The target was a DUF86 domain-containing protein from Bacteroidales.

Target sequence: MESTLKEEILDKFLQLSESISIIEDRCKNIQNVDDFLLSPWGMTVLDACIMRIQVIGETIKAIDDKTQRSFFKDYPQVPWAKVIGLRNIISHEYANIDYEIIWVVITKHLPPLKETVENIIKDLS

Starting minibinder sequence: SEEARLQARRVRRLRYAFRRKAAELRNFDVARRLVQRVDPEAVAGDPELAEAFREAQEAAEAGDEERFYAALRRFMELLESR

This is the structural model for those sequences.
Amino acid sequence: MESTLKEEILDKFLQLSESISIIEDRCKNIQNVDDFLLSPWGMTVLDACIMRIQVIGETIKAIDDKTQRSFFKDYPQVPWAKVIGLRNIISHEYANIDYEIIWVVITKHLPPLKETVENIIKDLS
Amino acid sequence: SEEARLQARRVRRLRYAFRRKAAELRNFDVARRLVQRVDPEAVAGDPELAEAFREAQEAAEAGDEERFYAALRRFMELLESR
């Protein structure tokens, strides 16, 4: 892989790691879906998380496009196409989001994604 | 306006929360706890909704089940109509 391309995708993986960390930090006092829904504070946290999940999907798409859909073949433990698809489900349905799905993404799917992203960062460094 | 969009989002989220608990709301203790967890600021921008919520909250505090469910039903009807 060319050195310039490698530096570009490393930067994007660093952005991915940061986005996941921001979600984790914002959610440190969120214990369940209701915490997103019952107060202005929790509603603001939810908005921030929705935006960051969209950014994660867009960043992964950009990496996939820049590497001509070849890079993620080396990391099949993550369903990259499904993660990219989150940007479509959320962006078209912001007014009608199933907030339980957002909670499942944050609590069940982001932690293993972060682990793989951190391993990728080590491999590219 | 930005204020109108903010209020609409708050209403949608409250409506979702109460819909997902619909079966559980038949239990007075469960329903009282849900109402007690709602921050009144979330409905402050809609006077009619705020009034129904205040009635439900006051009835919950008094342990007045009939008054509580009359107010809760009105609150949920208002959530659905927004």

All structures and binding outcomes described here were predicted by computation, and none was measured in an assay.

## Candidate 1: R10Y + K21R + R37H

For the R10Y + K21R + R37H variant, predicted affinity rose relative to the starting design. On the binder's first helix, Y10 lay against target P40 and M43 as the arginine had, and R21 kept the salt bridge to target D34. On the second helix, H37 gave up salt bridges to target D34 and D35 and only grazed L38. An aromatic ring may have suited the nonpolar proline and methionine well enough to offset that loss, although no change was tested alone. This candidate became the reference, the design on which further changes were made.

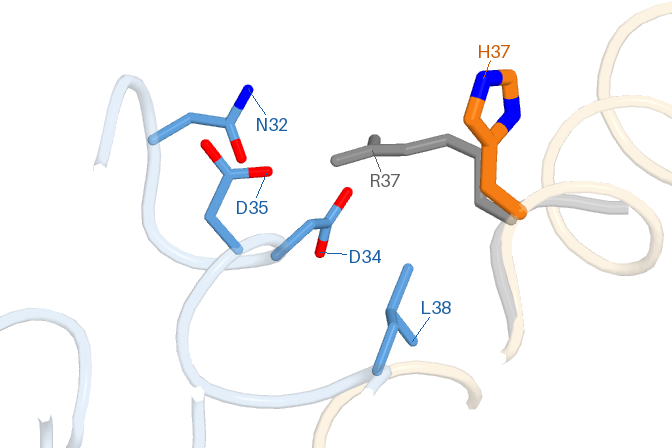
R37H is shown near target N32, D34, D35 and L38, with the old side chain in gray, the new one in orange and target residues in blue. Here and below, any dashes link polar atoms that lie close in one sampled model; the description keeps to bonds found in a majority of the models.

## Candidate 2: L34Y + H37R

The modeled complex suggested that L34Y + H37R tightened binding greatly compared with the reference. On the second helix, Y34 kept the leucine's contact with target L38 and added packing and a hydrogen bond to target D34. The restored R37 bridged to target D34 and D35, hydrogen-bonded to N32 and rested against L38. Nearby, binder R20 gained packing against target E100. Both new side chains combined a nonpolar surface with a hydrogen-bond donor, a plausible match for a leucine flanked by acids. Both were carried into the new reference.

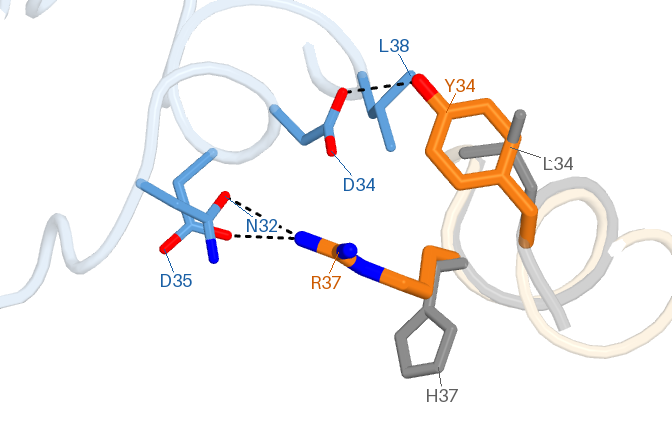
H37R and L34Y are shown with target N32, D34, D35 and L38.

## Candidate 3: Y10K + R13F + A17K

Once Y10K + R13F + A17K was in the sequence, predicted affinity was much lower. The variant could not be placed reliably on the target, so only the old contacts of these first-helix positions offered clues. Binder R13 had paired with target D47 while lying across L37, M43, L46 and Y99, and phenylalanine could supply none of its polar bonds. The lysines probably also brought charge to nonpolar sites, where Y10 had met target P40 and M43 and the small A17 had met target L37. The reference was kept.

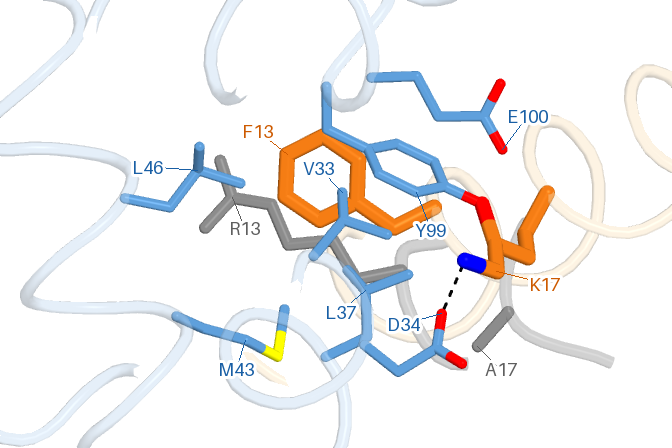
R13F and A17K are shown among target residues including L37, M43, L46 and Y99.

## Candidate 4: Y10Q + V38I

The Y10Q + V38I mutant was expected to bind far less avidly than the reference. Q10 still touched target M43 and formed a hydrogen bond to the backbone of target L37, but no longer covered P40. In the binder loop after the second helix, I38 pressed against target L38, which valine had scarcely reached. Binder R20 also lost its packing against target E100. The added contacts apparently did not repay the lost ones, and neither change was retained.

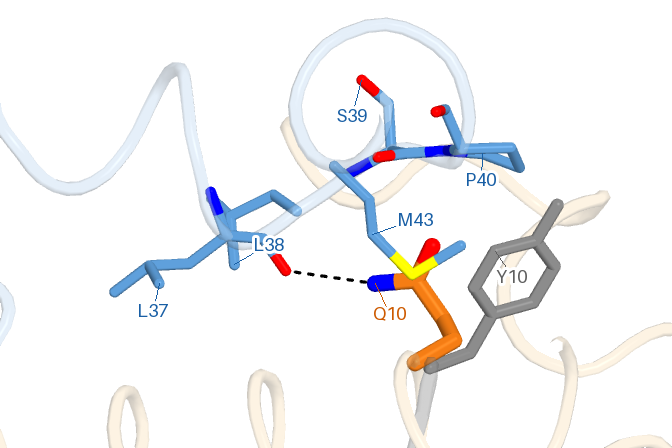
Y10Q is shown beside target L37, P40 and M43.

## Candidate 5: Y34L + E41V + A42W

For Y34L + E41V + A42W, computed affinity fell sharply, and no dependable binding geometry emerged. Leucine lacked the hydroxyl with which binder Y34 could bond to target D34. Binder loop residues E41 and A42 had both touched target P40, and a tryptophan may have been too bulky for the alanine's place. These effects could not be separated, and the reference stood.

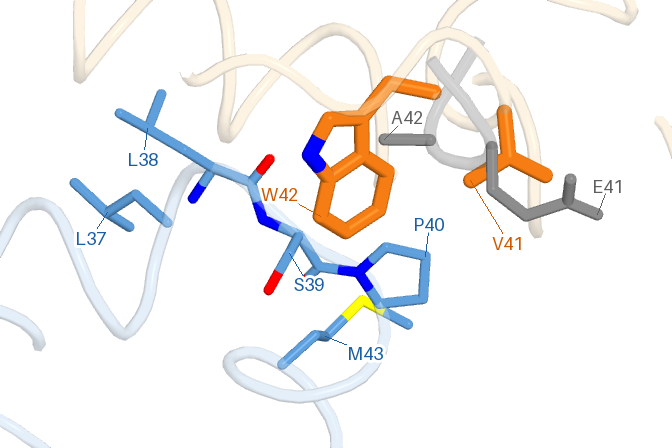
A42W and E41V are shown near target L38, S39, P40 and M43.

## Candidate 6: L14Y + A42Y

Modeling suggested that L14Y + A42Y loosened binding greatly. In the reference, L14 on the first helix met target L38, and A42 in the loop met target P40. The variant's position on the target was uncertain, but two larger side chains could have crowded this short stretch of the target. Both changes were dropped.

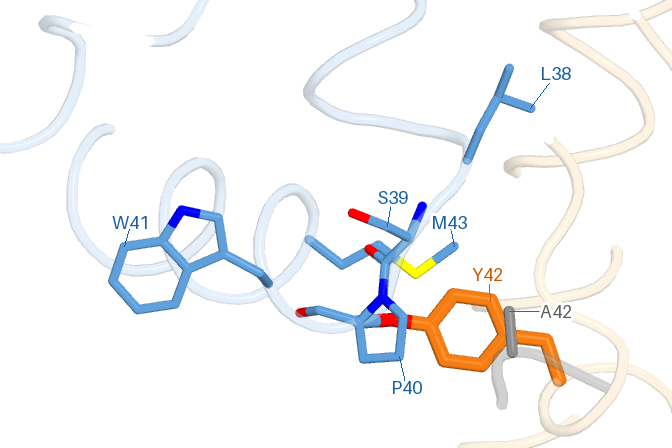
A42Y is shown with target L38, S39, P40, W41 and M43.

## Candidate 7: Y16M + A17F + R20H

With Y16M + A17F + R20H in the first helix, predicted affinity was far lower. Y16 had packed against target L37, D98 and Y99 and hydrogen-bonded to D98 and the backbone of Y99 and E100, whereas M16 kept only the packing with Y99. H20 replaced salt bridges to target D34 and E100 with a hydrogen bond to E100. F17 reached beyond target L37 to D34 and L38, but binder R13 lost contact with target L46 and Y99. The extra bulk seemed a poor exchange for the polar network, and the reference remained.

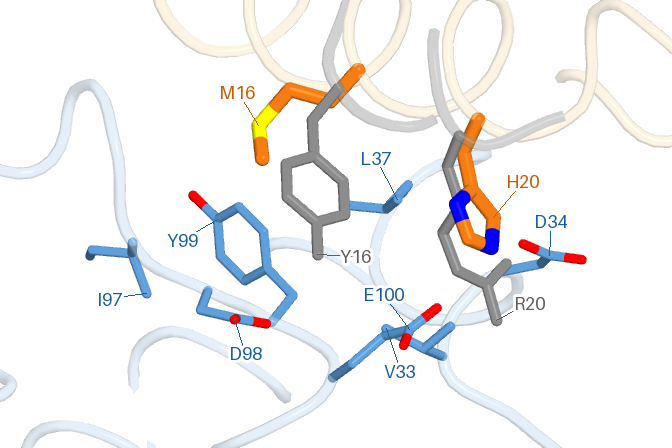
Y16M and R20H are shown with target D34, L37, D98, Y99 and E100.

## Candidate 8: Y34F + V38E + A42L

The Y34F + V38E + A42L mutant was predicted to bind much less avidly, and its contacts could not be assigned with confidence. Y34F removed the hydrogen-bond donor facing target D34, V38E put an acid near target L38 on an already acidic surface, and A42L added bulk beside target P40. Any of these could have contributed, and none was carried forward.

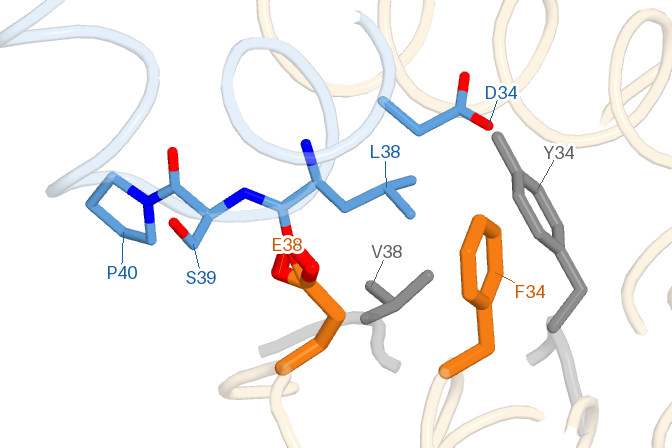
Y34F and V38E are shown near target D34, L38, S39 and P40.

## Candidate 9: Y10W + V38I

For the Y10W + V38I variant, predicted affinity fell. W10 covered target P40 and M43 as tyrosine had, and I38 made fuller contact with target L38, so the contacts did not explain the decline. Candidate 4 had also carried V38I and had suffered a larger drop, which suggested that an aromatic ring served position 10 better than glutamine. The reference was unchanged.

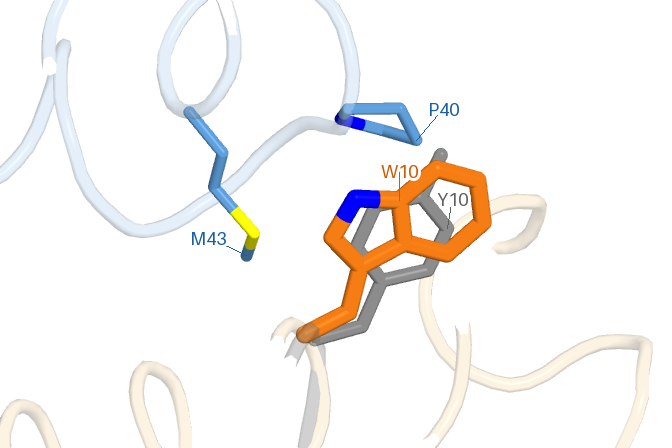
Y10W is shown against target P40 and M43.

## Candidate 10: Y10R + Y34F

The modeled complex indicated that Y10R + Y34F loosened binding. R10 still lay against target P40 and M43. F34 kept its contact with target L38 but lost both packing and the hydrogen bond to target D34. Binder R37 also lost its bond to target N32, while binder V38 gained packing against target L38. Weaker polar contacts from the second helix were a plausible cause, though the loss of the ring at position 10 may have shared in it. Neither change was kept.

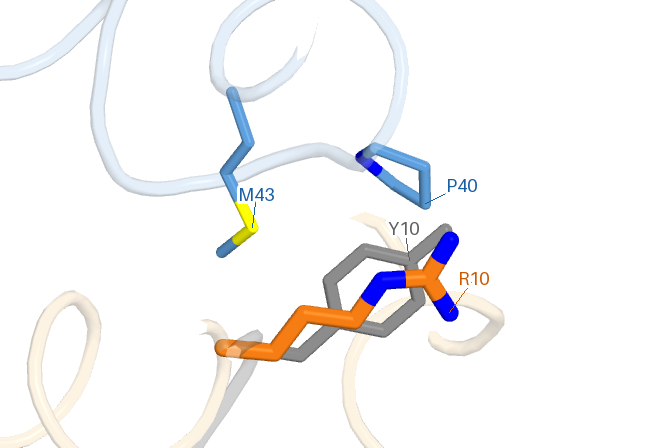
Y10R is shown beside target P40 and M43.

## Candidate 11: Y34F + D39Y

Once Y34F + D39Y was introduced, computed affinity was much lower. F34 touched target D34 and L38 without the hydrogen bond, and binder R20 no longer packed against target E100. In the loop, Y39 preserved the aspartate's backbone hydrogen bond to target L38 and its contacts with S39 and P40. These modest differences did not readily account for so large a drop. Aspartate may have helped to hold the loop's shape, as it often does near helix ends. The reference was retained.

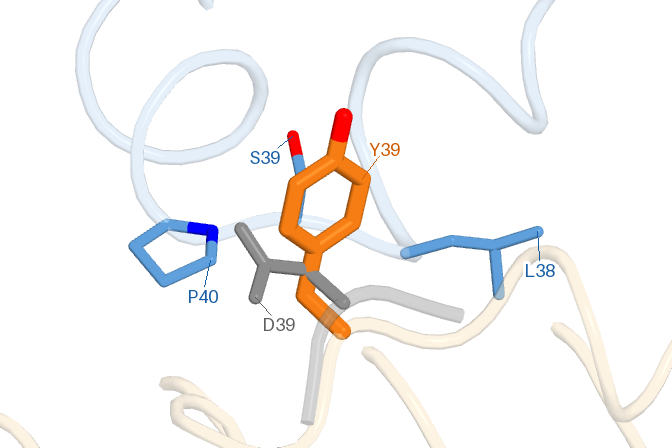
D39Y is shown with target L38, S39 and P40.

## Candidate 12: Y10F + F18D

The Y10F + F18D mutant was expected to bind far less avidly, and it gave no trustworthy complex. Y10F removed only a hydroxyl from the ring facing target P40 and M43. F18, also on the first helix, had hardly contacted target L38, but replacing it with a charge could have disturbed the binder's own packing or repelled the target's acids. The pair left the cause unresolved and was discarded.

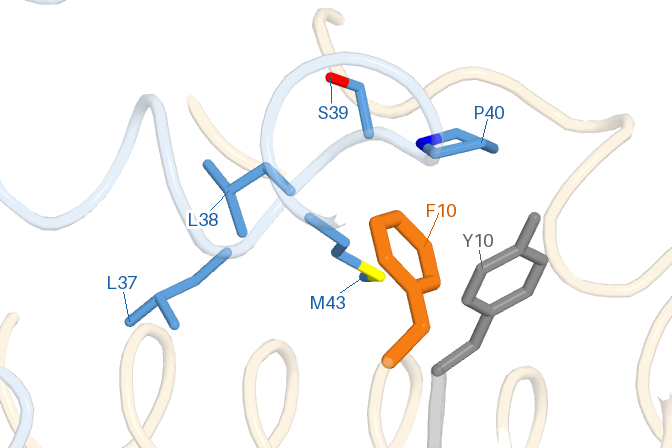
Y10F is shown near target L37, P40 and M43, with the variant laid onto the reference's pose.

## Candidate 13: R13Y + R20L

For the R13Y + R20L variant, predicted affinity rose. On the first helix, Y13 kept the arginine's packing against target L37, M43, L46 and Y99 and exchanged the salt bridge with D47 for a hydrogen bond. The hydrogen bonds to target M43 and Y99 disappeared. L20 rested against target E100 but gave up the V33 contact and the salt bridges to D34 and E100, and binder R37 also lost its bridge to target D34.

The gain therefore came despite a loss of charge pairs. One interpretation was that tyrosine filled a largely nonpolar site without the cost of burying a charge, although its effect was not isolated from that of R20L. Both changes entered the new reference.

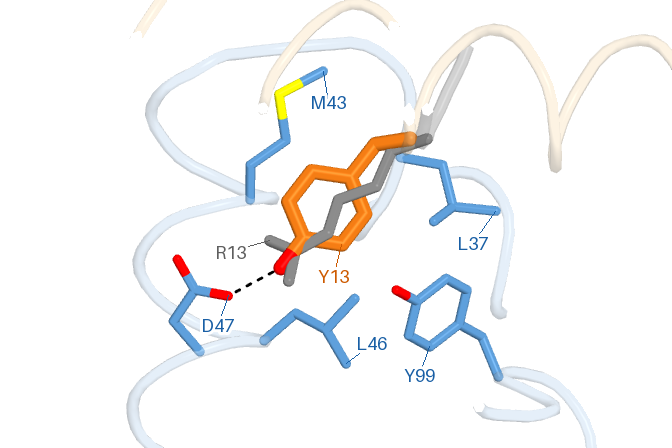
R13Y is shown among target L37, M43, L46, D47 and Y99.

## Candidate 14: R21K + R67A

The model suggested that R21K + R67A loosened binding compared with the new reference. K21 maintained the salt bridge to target D34, and binder R37 regained its own bridge to that residue. Position 67, on the binder's fourth helix, had no lasting contact with the target as either arginine or alanine. The contacts offered no explanation for the decline, and both arginines were kept.

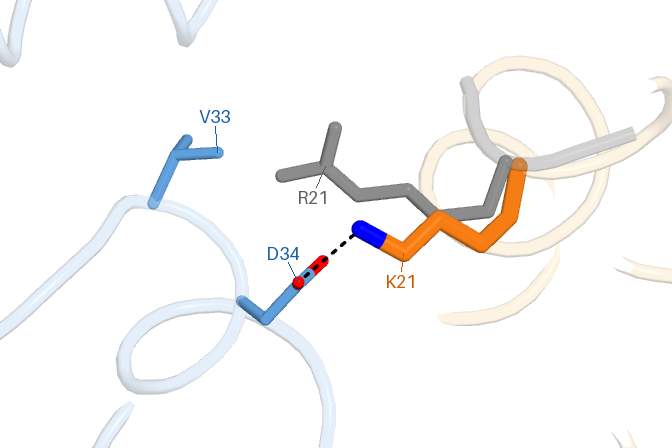
R21K is shown beside target V33 and D34.

## Candidate 15: V38L + D39N

With V38L + D39N in the binder loop, predicted affinity was far lower, and no reliable bound arrangement was found. V38 had only brushed target L38, while D39 had bonded to that residue backbone to backbone and lain against target S39 and P40. Although both changes were conservative, together they may have shifted a loop whose main chain needed precise placement. The reference stayed as it was.

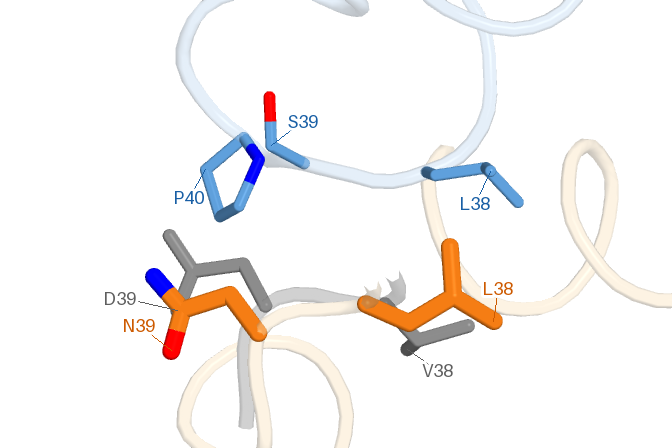
D39N and V38L are shown with target L38, S39 and P40, with the variant superimposed on the reference's pose.

## Candidate 16: Y10I + R12Y + Y16K

The Y10I + R12Y + Y16K mutant was predicted to bind much less avidly, and its placement on the target was unresolved. R12 had made only glancing contact with target A95. The other two changes removed first-helix rings that had engaged target P40 and M43 on one side, and L37 and the D98 to E100 segment on the other. Their loss was a likely but unproven cause, and all three changes were set aside.

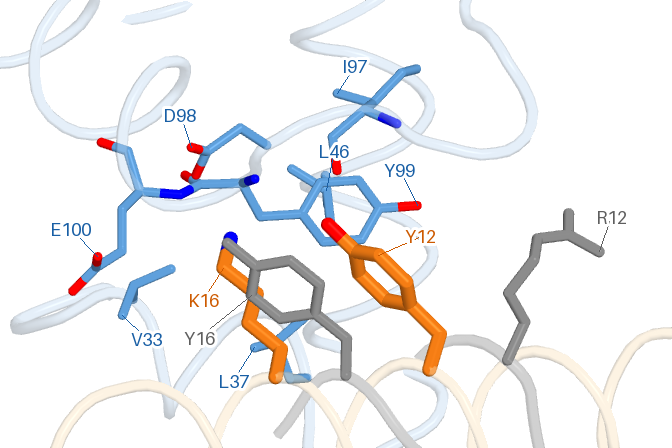
Y16K and R12Y are shown near target L37, D98, Y99 and E100, with the variant laid onto the reference's pose.

## Candidate 17: Y16K + L20K

For Y16K + L20K, computed affinity fell steeply. K16 touched target A95 and bonded to its backbone, abandoning the tyrosine's contacts with target L37, D98, Y99 and E100. K20 left target E100 to form a salt bridge with D98. Complementary charge was apparently no substitute for the packing and hydrogen bonds lost along this acidic segment. The reference was kept.

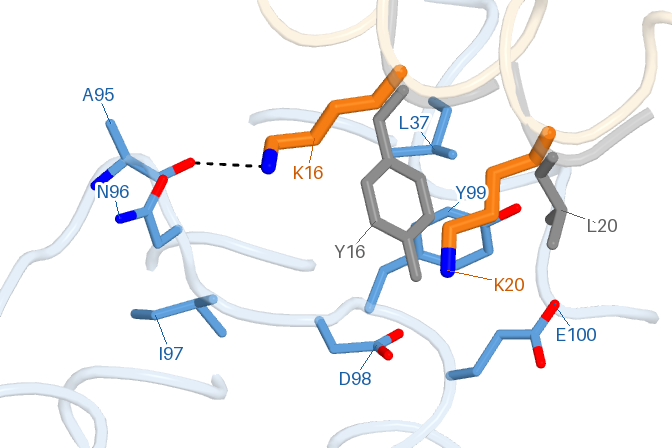
Y16K and L20K are shown with target L37 and the stretch from A95 to E100.

## Candidate 18: R9K + L20I + D39N

The modeled complex suggested that R9K + L20I + D39N loosened binding. On the first helix, K9 kept the salt bridge to target D47 and added packing against it, while I20 only skimmed target V33, L37 and E100. Binder Y16 lost its bond to the backbone of target E100. In the loop, N39 reproduced the aspartate's contacts with target L38, S39 and P40. A looser fit around target E100 may have mattered, but the three changes were not separated and none was retained.

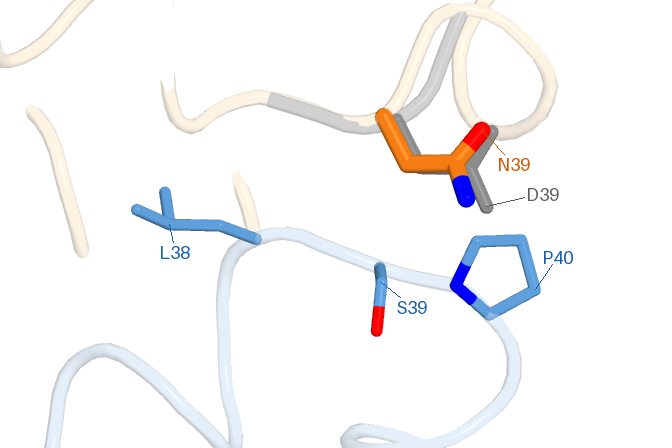
D39N is shown beside target L38, S39 and P40.

## The final design

Candidate 13 was the best design overall and was predicted to bind far more tightly than the starting design. It differed from the start by R10Y + R13Y + R20L + K21R + L34Y.

Final sequence: SEEARLQARYVRYLRYAFRLRAAELRNFDVARRYVQRVDPEAVAGDPELAEAFREAQEAAEAGDEERFYAALRRFMELLESR

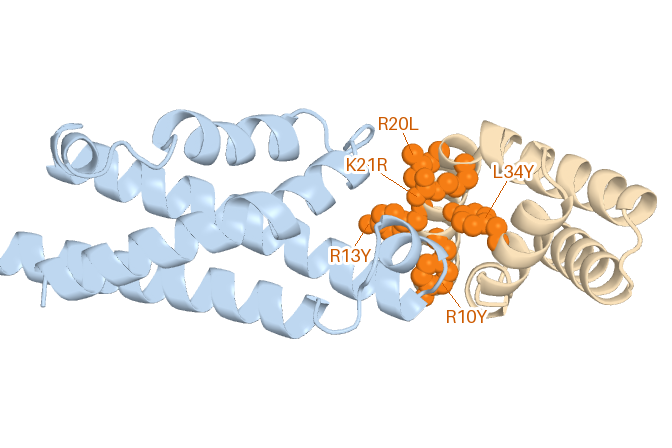
The final complex is shown with the target in pale blue, the binder in pale orange and the side chains that differ from the start as orange spheres.

## What the target wanted from a binder

The predictions favored covering the target's nonpolar L37, L38, P40 and M43 while hydrogen-bonding to the acids around them. Tyrosine served at four binder positions: Y10 over target P40 and M43, Y13 in the nonpolar site beside target D47, Y16 along target D98 to E100, and Y34 against target D34 and L38. Binder L14, A17 and L20 supplied further packing, and binder R9, R21 and R37 paired with target D47, D34 and D35, respectively. The favored binder loop kept V38, D39, E41 and a small A42, with its backbone bonded to target L38 and its surface against P40.

The predictions disfavored variants that replaced the tyrosines at binder positions 10, 16 or 34, enlarged A17 or A42, put a charge in place of F18, or altered V38 or D39. Because these changes came in combinations, each warning applied more firmly to the variant than to any single residue. Additional salt bridges did not reliably raise predicted affinity, even on this acidic surface, and the best design combined neutral side chains at the center of the interface with charged ones at its edge.